Designing a minibinder against an FBP domain-containing protein

A phenylalanine, the lone aromatic residue in a site rich in arginine, marks the surface studied here on the FBP domain-containing protein of Leekyejoonella antrihumi. All structures and effects below came from computational prediction, not measurement, and real binding may differ.

The target, possibly one domain of the protein: MIPLSENMIRDSFINATRGQTKRAELPDLSAPDWSSLDYFGWPDARRPLLAYVAMEIDDELVCVLLRKPESTSRRRILCAWCQDVHEGDSATFYVAPRAGASGRQGNTIGTVICSDFRCSANARRAPKITEMNSTDDAERQFWINLRVAELRDRSTRFIRQLMRD

The starting minibinder, 87 residues long: QEITVSNPKARERLERLLEALEELAADGSITVLEQWIETFPFPDGTAVAFAFAFRFADDDDEYQAAIVLSDDAEDVDLAEHIERYRR

This is the structural model for those sequences.
Amino acid sequence: MIPLSENMIRDSFINATRGQTKRAELPDLSAPDWSSLDYFGWPDARRPLLAYVAMEIDDELVCVLLRKPESTSRRRILCAWCQDVHEGDSATFYVAPRAGASGRQGNTIGTVICSDFRCSANARRAPKITEMNSTDDAERQFWINLRVAELRDRSTRFIRQLMRD
Amino acid sequence: QEITVSNPKARERLERLLEALEELAADGSITVLEQWIETFPFPDGTAVAFAFAFRFADDDDEYQAAIVLSDDAEDVDLAEHIERYRR
Repeated sequence: MIPLSENMIRDSFINATRGQTKRAELPDLSAPDWSSLDYFGWPDARRPLLAYVAMEIDDELVCVLLRKPESTSRRRILCAWCQDVHEGDSATFYVAPRAGASGRQGNTIGTVICSDFRCSANARRAPKITEMNSTDDAERQFWINLRVAELRDRSTRFIRQLMRD
Repeated sequence: QEITVSNPKARERLERLLEALEELAADGSITVLEQWIETFPFPDGTAVAFAFAFRFADDDDEYQAAIVLSDDAEDVDLAEHIERYRR
């Protein structure tokens, strides 16, 4: 994805109040390898139950506010976006208000995302032997390309559902 | 364990989810370890989700799932959802 600036992020929120947008804590935007990301997600450093995701939809930047439960779990959770059950790591159940009047009426949708928002890296990992037993680099790359395409489809579908449904 | 939700549509969805979960446990596919309601406060209301922890019969790992109970949420096929955890 393209590198993001603070103004781009703050101007692209679709499901947050003006106050929430202003108060959102942003990370170091010079740190990410933007070209390797299908989306950019981060927790709020000051508000530990809040997180954010920014994504390009039809060449437009969209940013959404997410909330997680207070409870923590060491149980394994299936990420709905990269479709991976991480060993030693957790995915987090997030709830997002819908955009517009529907969200102001209290309507929300939920999803499970990797807690550290590493779905792009997970989609690009080498296949396990149980997933693909091939030494051909082209076959392995094709498998990775399919996982990345599916990640983009699932994450985009969630954002479109949140925008208008 | 009694789980209570005040919204009628969310309650109906919860009841269907509880029935499906009981059926999966009864046929031995999974063991249900825990179930509860998660609440998520927002300025314009409170979102609720049904959450549960489970184990497959032949797997020592514990898994967790959650399903939003909002009015306009899509119905979830719980058996299909749980099967996605198998790899």

In the starting model, the binder's strands lay across the target's Phe93 and Val95, while its acidic residues met the target's Arg75, Arg76 and Arg98. Each round mutated the best binder so far, called the current lead. Mutated residues always belong to the binder, and the partners they touch belong to the target.

Round 1. Serine 70, a loop residue that only grazed the target's Thr108, was changed to glutamine. With this mutation, the current lead was predicted to be roughly matched as a binder, and it stayed in place. Gln70 formed a backbone-to-backbone hydrogen bond with Thr108, but such bonds need no particular side chain, and the longer one apparently added little.

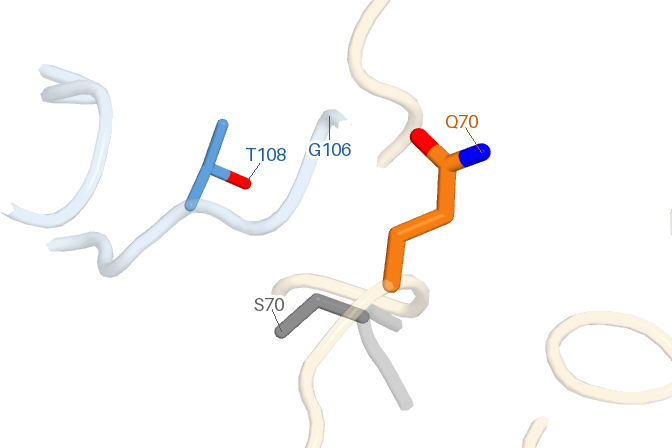
Serine 70 to glutamine beside Gly106 and Thr108, with the old side chain gray, the new one orange and target residues blue. Each close-up shows one of several predicted models, with close polar atoms joined by dashes; the text goes by what most predictions agree on, which may be fewer bonds.

Round 2. Aspartate 72, in the same loop, packed against the target's Arg98 and Asn107 and formed a salt bridge with Arg98. Its mutation to histidine compromised predicted affinity and was dropped. The model could not place this binder with confidence, so any explanation is tentative, but a largely neutral ring would be a poor substitute for a carboxylate beside arginine.

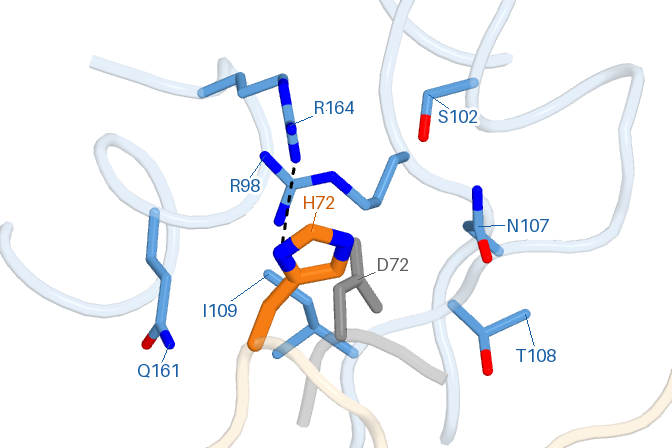
Aspartate 72 to histidine, with target residues including Arg98, Asn107 and Gln161.

Round 3. Glycine 45, on the second strand and without a steady target contact, was changed to tyrosine. Against the current lead, this likely won on binding by a wide margin, and it became the new lead. Tyr45 packed on the target's Gly106 and Thr108 and hydrogen-bonded to the backbone of Gly103. A target glycine leaves its backbone accessible, which probably suited a flat ring with a polar tip.

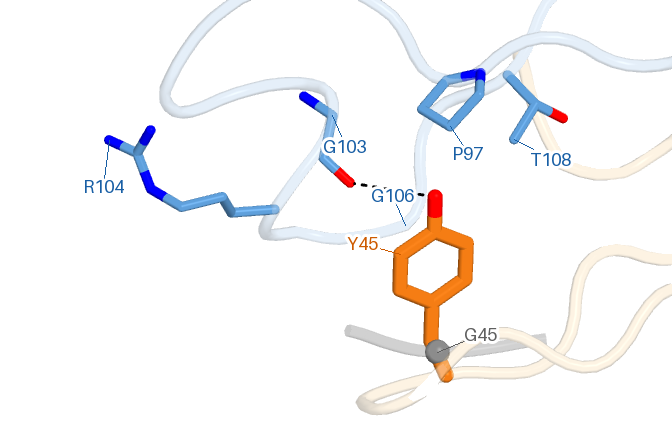
Glycine 45 to tyrosine, with the target's Pro97, Gly103, Arg104, Gly106 and Thr108.

Round 4. Two loop mutations came together, aspartate 71 to asparagine and alanine 73 to aspartate. Asp71 had formed a salt bridge with the target's Arg98 and packed on Thr108, while Ala73 had scarcely reached Arg98. The resulting binder was predicted to outbind the current lead, and both mutations were kept. Asn71 hydrogen-bonded to the backbone of Thr108, and Asp73 took up the Arg98 salt bridge and hydrogen-bonded to Gln161. Moving the charge along the loop may have served both partners better, though neither mutation can be credited alone.

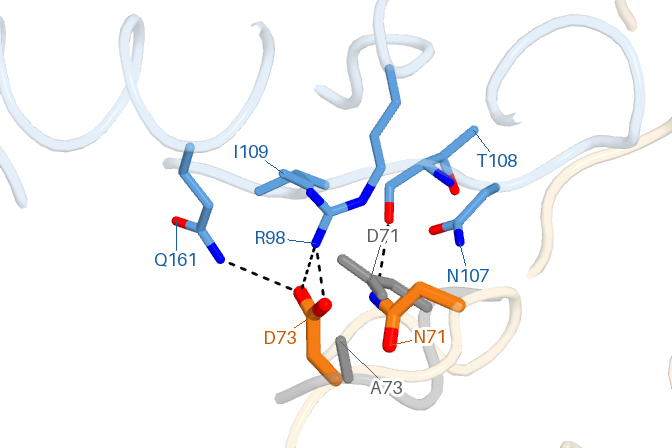
Aspartate 71 to asparagine and alanine 73 to aspartate, with the target's Arg98, Thr108 and Gln161.

Round 5. Phenylalanine 42, on the first strand, packed on the target's Arg67, Val95 and Pro97. Mutated to lysine there, the binder was expected to bind far less strongly, and the change was discarded. Lys42 found no steady partner and the binder shifted, its Glu38 losing the target's Ser71 and its Pro41 losing Arg67, despite new contacts elsewhere. A positive charge was probably ill suited to a nonpolar patch bordered by arginine.

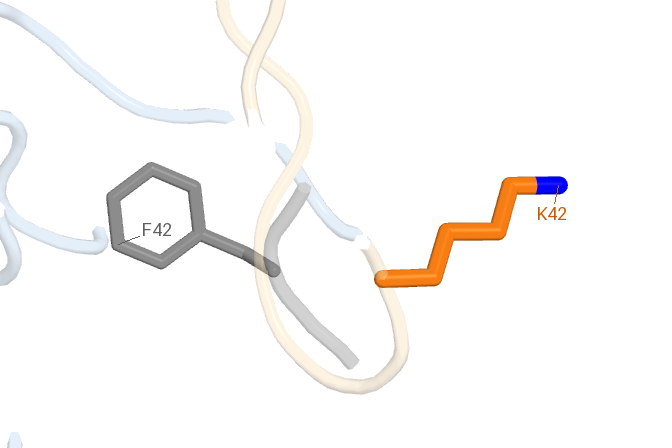
Phenylalanine 42 to lysine, with the old binder laid onto the new pose and no target residue near enough to draw.

Round 6. Alanine 53, on the second strand and packed against the target's Arg75, was changed to glutamine. With this mutation, the current lead was predicted to remain the better binder, and it was retained. Gln53 kept the packing and added a hydrogen bond to Arg75, but the binder's Glu34 lost its salt bridge to that arginine. The glutamine seemed to have displaced a better, charged partner.

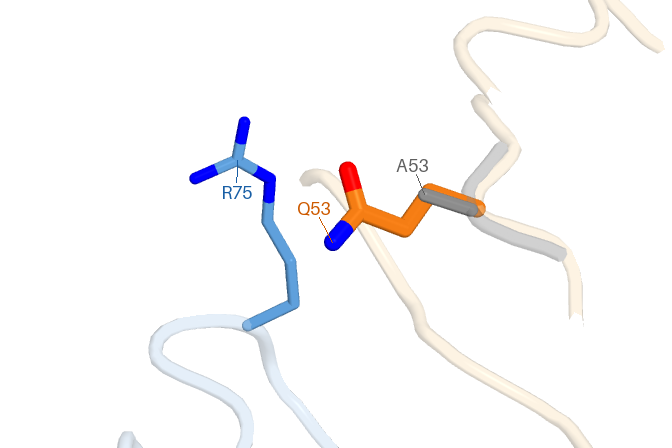
Alanine 53 to glutamine beside the target's Arg75.

Round 7. Glutamate 38, on the first strand, packed on the target's Pro69 and hydrogen-bonded to Ser71. Its mutation to leucine severely compromised predicted affinity and was set aside. Leu38 still packed on Pro69 but could not bond to the serine, and the binder's Ser70 also lost its hydrogen bonds to the target's Thr108. Nonpolar contact apparently could not replace a carboxylate here.

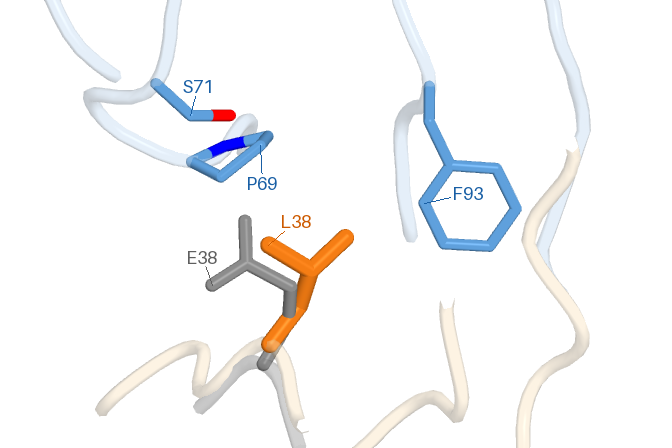
Glutamate 38 to leucine, with the target's Pro69, Ser71 and Phe93.

Round 8. Asparagine 71, hydrogen-bonded to the backbone of the target's Thr108, was changed to glutamate. Against the current lead, this likely lost on binding, so asparagine stayed. Glu71 merely brushed Asn107, while the binder's Ser70 lost its bonds to Thr108 and its Asp73 lost the Arg98 salt bridge. A longer, charged side chain that cannot donate a hydrogen bond probably unsettled the loop.

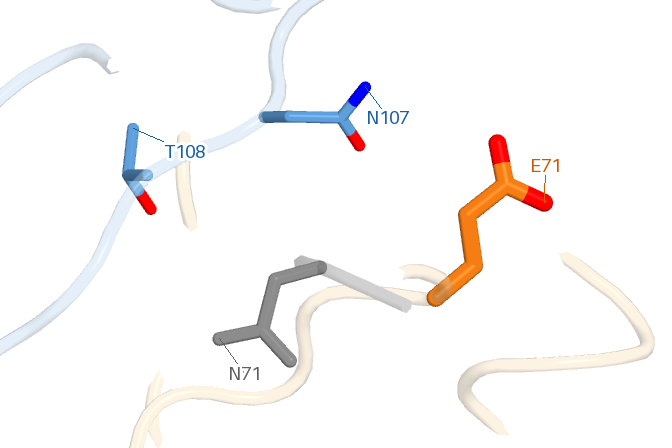
Asparagine 71 to glutamate, with the target's Asn107 and Thr108.

Round 9. Tyrosine 63, on the third strand and packed against the target's Arg76 and Val85, was changed to phenylalanine. This binder approximately matched the current lead in the prediction and did not replace it. Phe63 packed on the same residues, suggesting that the ring supplied the contact and the hydroxyl was dispensable.

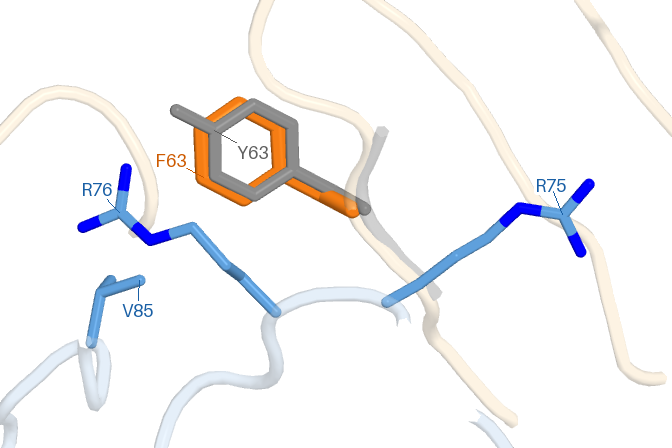
Tyrosine 63 to phenylalanine, with the target's Arg75, Arg76 and Val85.

Round 10. Tyrosine 45 was returned to glycine, and glutamine 64, on the third strand, was changed to leucine. Tyr45 had touched the target's Gly103, Gly106 and Thr108, while Gln64 had hydrogen-bonded to Ser73, packed on Arg75 and paired its backbone with Arg76. So mutated, the binder was expected to bind far less strongly, and neither change was kept. Gly45 hardly reached Gly106. Leu64 retained the Arg75 and Arg76 contacts and reached Ile77, but lost the Ser73 bond. Given round 3, removing the tyrosine could explain much of the decline, leaving leucine's share unknown.

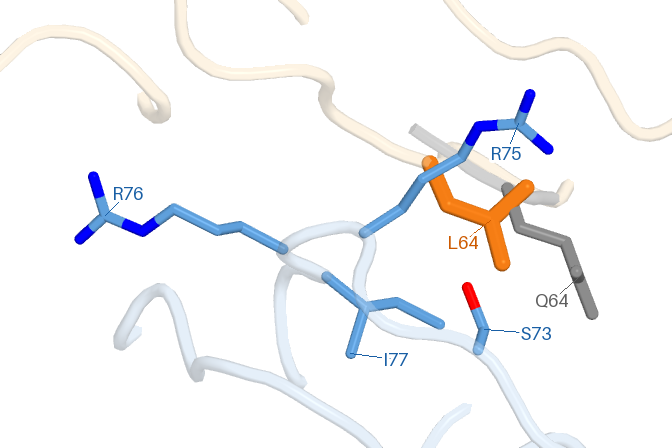
Glutamine 64 to leucine, with the target's Ser73, Arg75, Arg76 and Ile77.

Round 11. Glutamate 23, on the first helix and without a steady target contact, was changed to arginine. With this mutation, the current lead was predicted to be outperformed, and the variant took its place. Arg23 made no steady contact either. Elsewhere, the binder's Tyr45 gained a hydrogen bond to the target's Thr108 and its Ser70 lost one, but the contacts did not explain the gain.

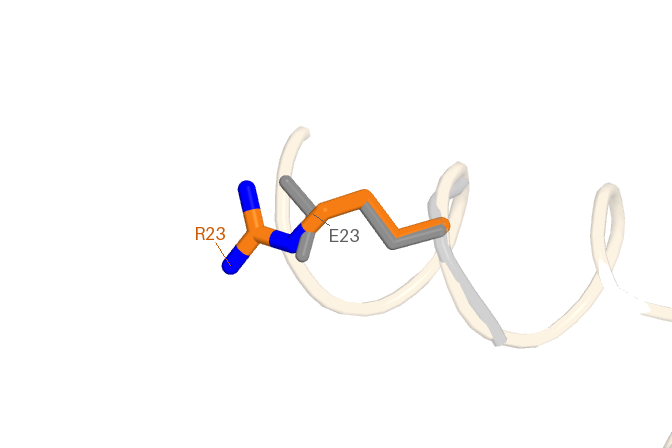
Glutamate 23 to arginine, with no target residue near enough to draw.

Round 12. Phenylalanine 40 was changed to tyrosine, and alanine 66 to isoleucine. Phe40, on the first strand, had packed on the target's Arg67, Lys68, Pro69, Phe93 and Val95, and Ala66, on the third, had packed on Phe93. The pair sharply compromised predicted affinity and was discarded. Tyr40 kept only Pro69 and Phe93, Ile66 touched Ile77 and Phe93, and the binder's Glu38 lost its bond to the target's Ser71. Added bulk around Phe93 may have disturbed the fit, though this round could not apportion the effect.

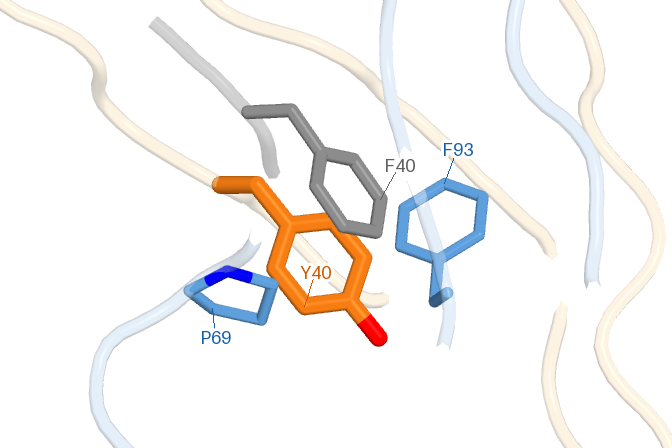
Phenylalanine 40 to tyrosine, with the old binder laid onto the new pose and the target's Pro69 and Phe93.

Round 13. Alanine 66, resting on the target's Phe93, was changed to isoleucine by itself. Against the current lead, this likely lost heavily on binding, so alanine stayed. Ile66 still touched Phe93, but the binder's Val68 lost its packing on the target's Thr108, and Tyr45 traded its hydrogen bond there for packing. The branched side chain was probably too large, and could by itself account for the result of round 12.

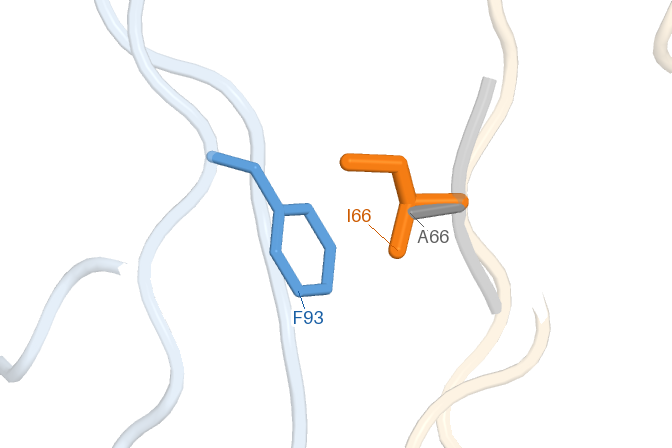
Alanine 66 to isoleucine against the target's Phe93.

Round 14. Phenylalanine 40 was changed to tryptophan, and tyrosine 45 to leucine. Phe40 had covered the target patch from Arg67 to Pro69 along with Phe93 and Val95, while Tyr45 had packed on Gly106 and bonded to Thr108. This binder was predicted to underperform the current lead greatly and was dropped. Trp40 kept the packing and added a hydrogen bond to the backbone of Arg67, while Leu45 lay against Arg67 and Pro97. However, the binder's Pro41 lost Arg67 and its Phe42 lost Val95. The larger ring, the missing tyrosine or both may have been responsible.

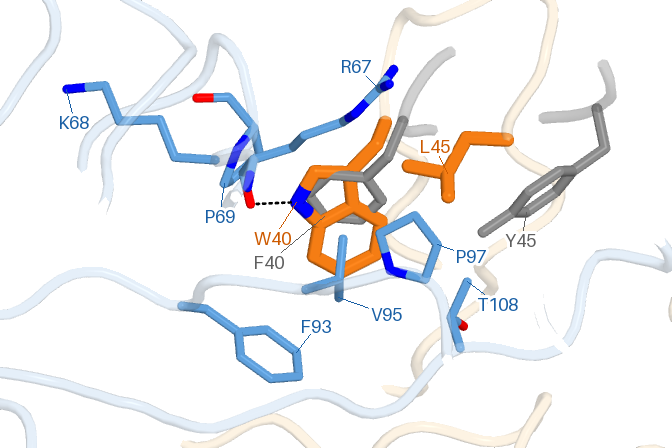
Phenylalanine 40 to tryptophan and tyrosine 45 to leucine, with target residues including Arg67, Phe93, Val95 and Pro97.

Round 15. Phenylalanine 40, on the target patch around Phe93, was changed to tyrosine, and aspartate 59, a loop residue with no steady contact, to glycine. So mutated, the binder was expected to bind less strongly, and the lead was unchanged. Tyr40 kept all of phenylalanine's partners and Gly59 found none, but the binder's Ala49 lost Phe93 and its Arg87 came near the target's like-charged Arg147. Either the added hydroxyl or a looser, less acidic loop could have been the cause.

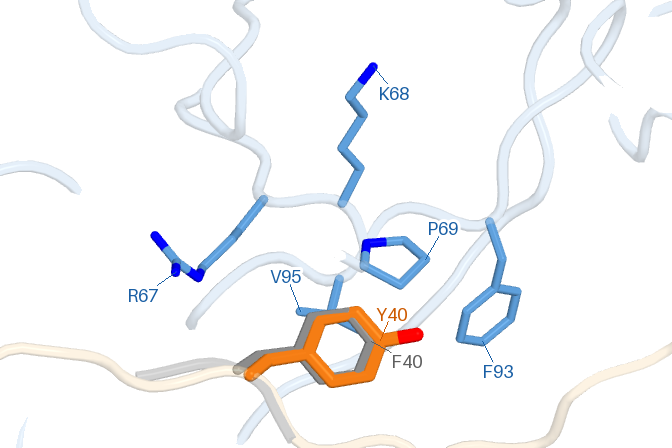
Phenylalanine 40 to tyrosine, with the target's Arg67, Lys68, Pro69, Phe93 and Val95.

Round 16. Alanine 53, against the target's Arg75, was changed to glycine, and alanine 66, against Phe93, to isoleucine. With these mutations, the current lead was predicted to remain the better binder, and it was retained. Gly53 only skimmed Arg75, Ile66 packed on Phe93, and the binder's Val68 again lost the target's Thr108. The decline was milder than with isoleucine alone, so glycine may have eased the crowding, although the contacts did not show how.

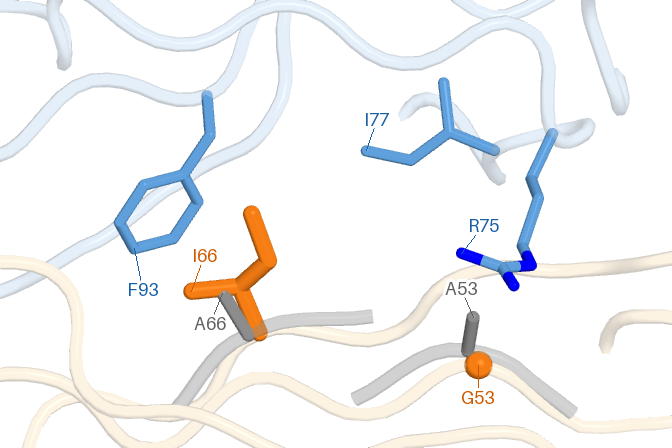
Alanine 66 to isoleucine and alanine 53 to glycine, with the target's Arg75, Ile77 and Phe93.

Round 17. Glutamate 38, hydrogen-bonded to the target's Ser71, was changed to glutamine, and tyrosine 45, touching Gly106 and Thr108, to leucine. The pair compromised predicted affinity and was not adopted. Gln38 packed on Pro69 without the serine bond, and Leu45 packed on Pro97 and Gly106 without the threonine bond. The binder's Asn71 also lost Thr108, though its Ser70 gained bonds there. Both mutations removed a polar contact, and either might have contributed.

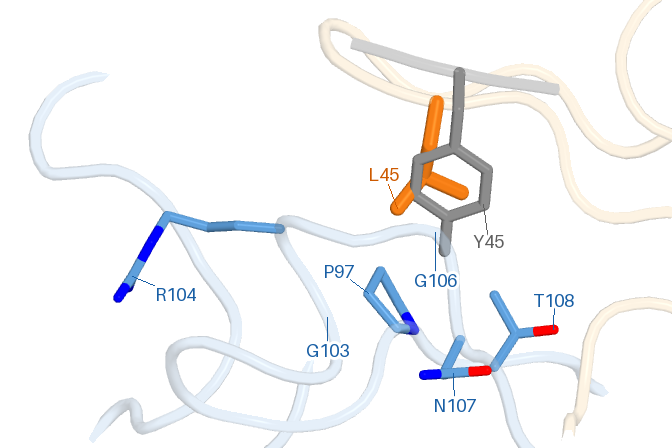
Tyrosine 45 to leucine, with target residues including Pro97, Gly106 and Thr108.

Round 18. Glutamate 38 was changed to lysine, and proline 41, also on the first strand, to arginine. Glu38 had bonded to the target's Ser71, while Pro41 had packed on Arg67 and bonded to it through the backbone. Against the current lead, the pair likely lost badly on binding and was discarded. Lys38 scarcely met Ser71, Arg41 had no steady partner, and the binder's Phe40 and Phe42 lost Arg67 and Pro97, respectively. The added positive charges were probably unwelcome near the target's Arg67 and Lys68, though their separate effects were unknown.

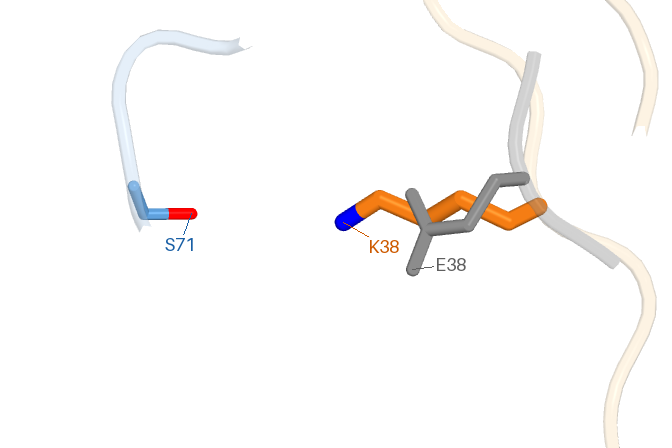
Glutamate 38 to lysine, with the old binder laid onto the new pose and the target's Ser71.

The best design was the lead from round 11, carrying glutamate 23 to arginine, glycine 45 to tyrosine, aspartate 71 to asparagine and alanine 73 to aspartate. It was predicted to bind far better than the starting binder, with a confidently modelled interface.

Its sequence: QEITVSNPKARERLERLLEALERLAADGSITVLEQWIETFPFPDYTAVAFAFAFRFADDDDEYQAAIVLSNDDEDVDLAEHIERYRR

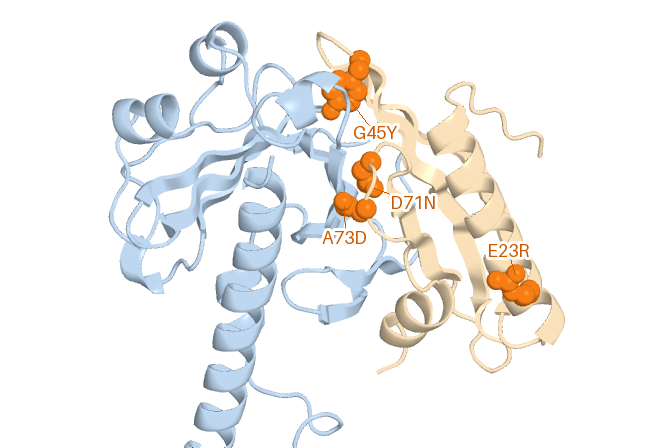
The final complex, with the target pale blue, the binder pale orange and side chains that differ from the start shown as orange spheres.

For this target, the predictions favored phenylalanines at binder positions 40 and 42, spanning the target's Arg67, Phe93, Val95 and Pro97, with proline 41 between them and a small alanine at 66 against Phe93. Tyrosine at 45, reaching the target's Gly106 and Thr108, gave the largest predicted gain. Either tyrosine or phenylalanine served at 63.

Around that core, they favored glutamate at binder position 38 for the target's Ser71, asparagine at 71 for the Thr108 backbone and aspartate at 73 for Arg98. Aspartate was preferred to histidine at 72, and arginine at 23 helped for unclear reasons. The binder's Glu34, Asp61 and Glu62 paired with the target's Arg75 and Arg76, but were never varied.

The predictions argued against added bulk at binder positions 53 and 66, leucine at 38, glutamate at 71, removing the ring at 45, and positive charge on the first strand where it faces the target. Larger rings at 40, tried only alongside other mutations, never came out ahead.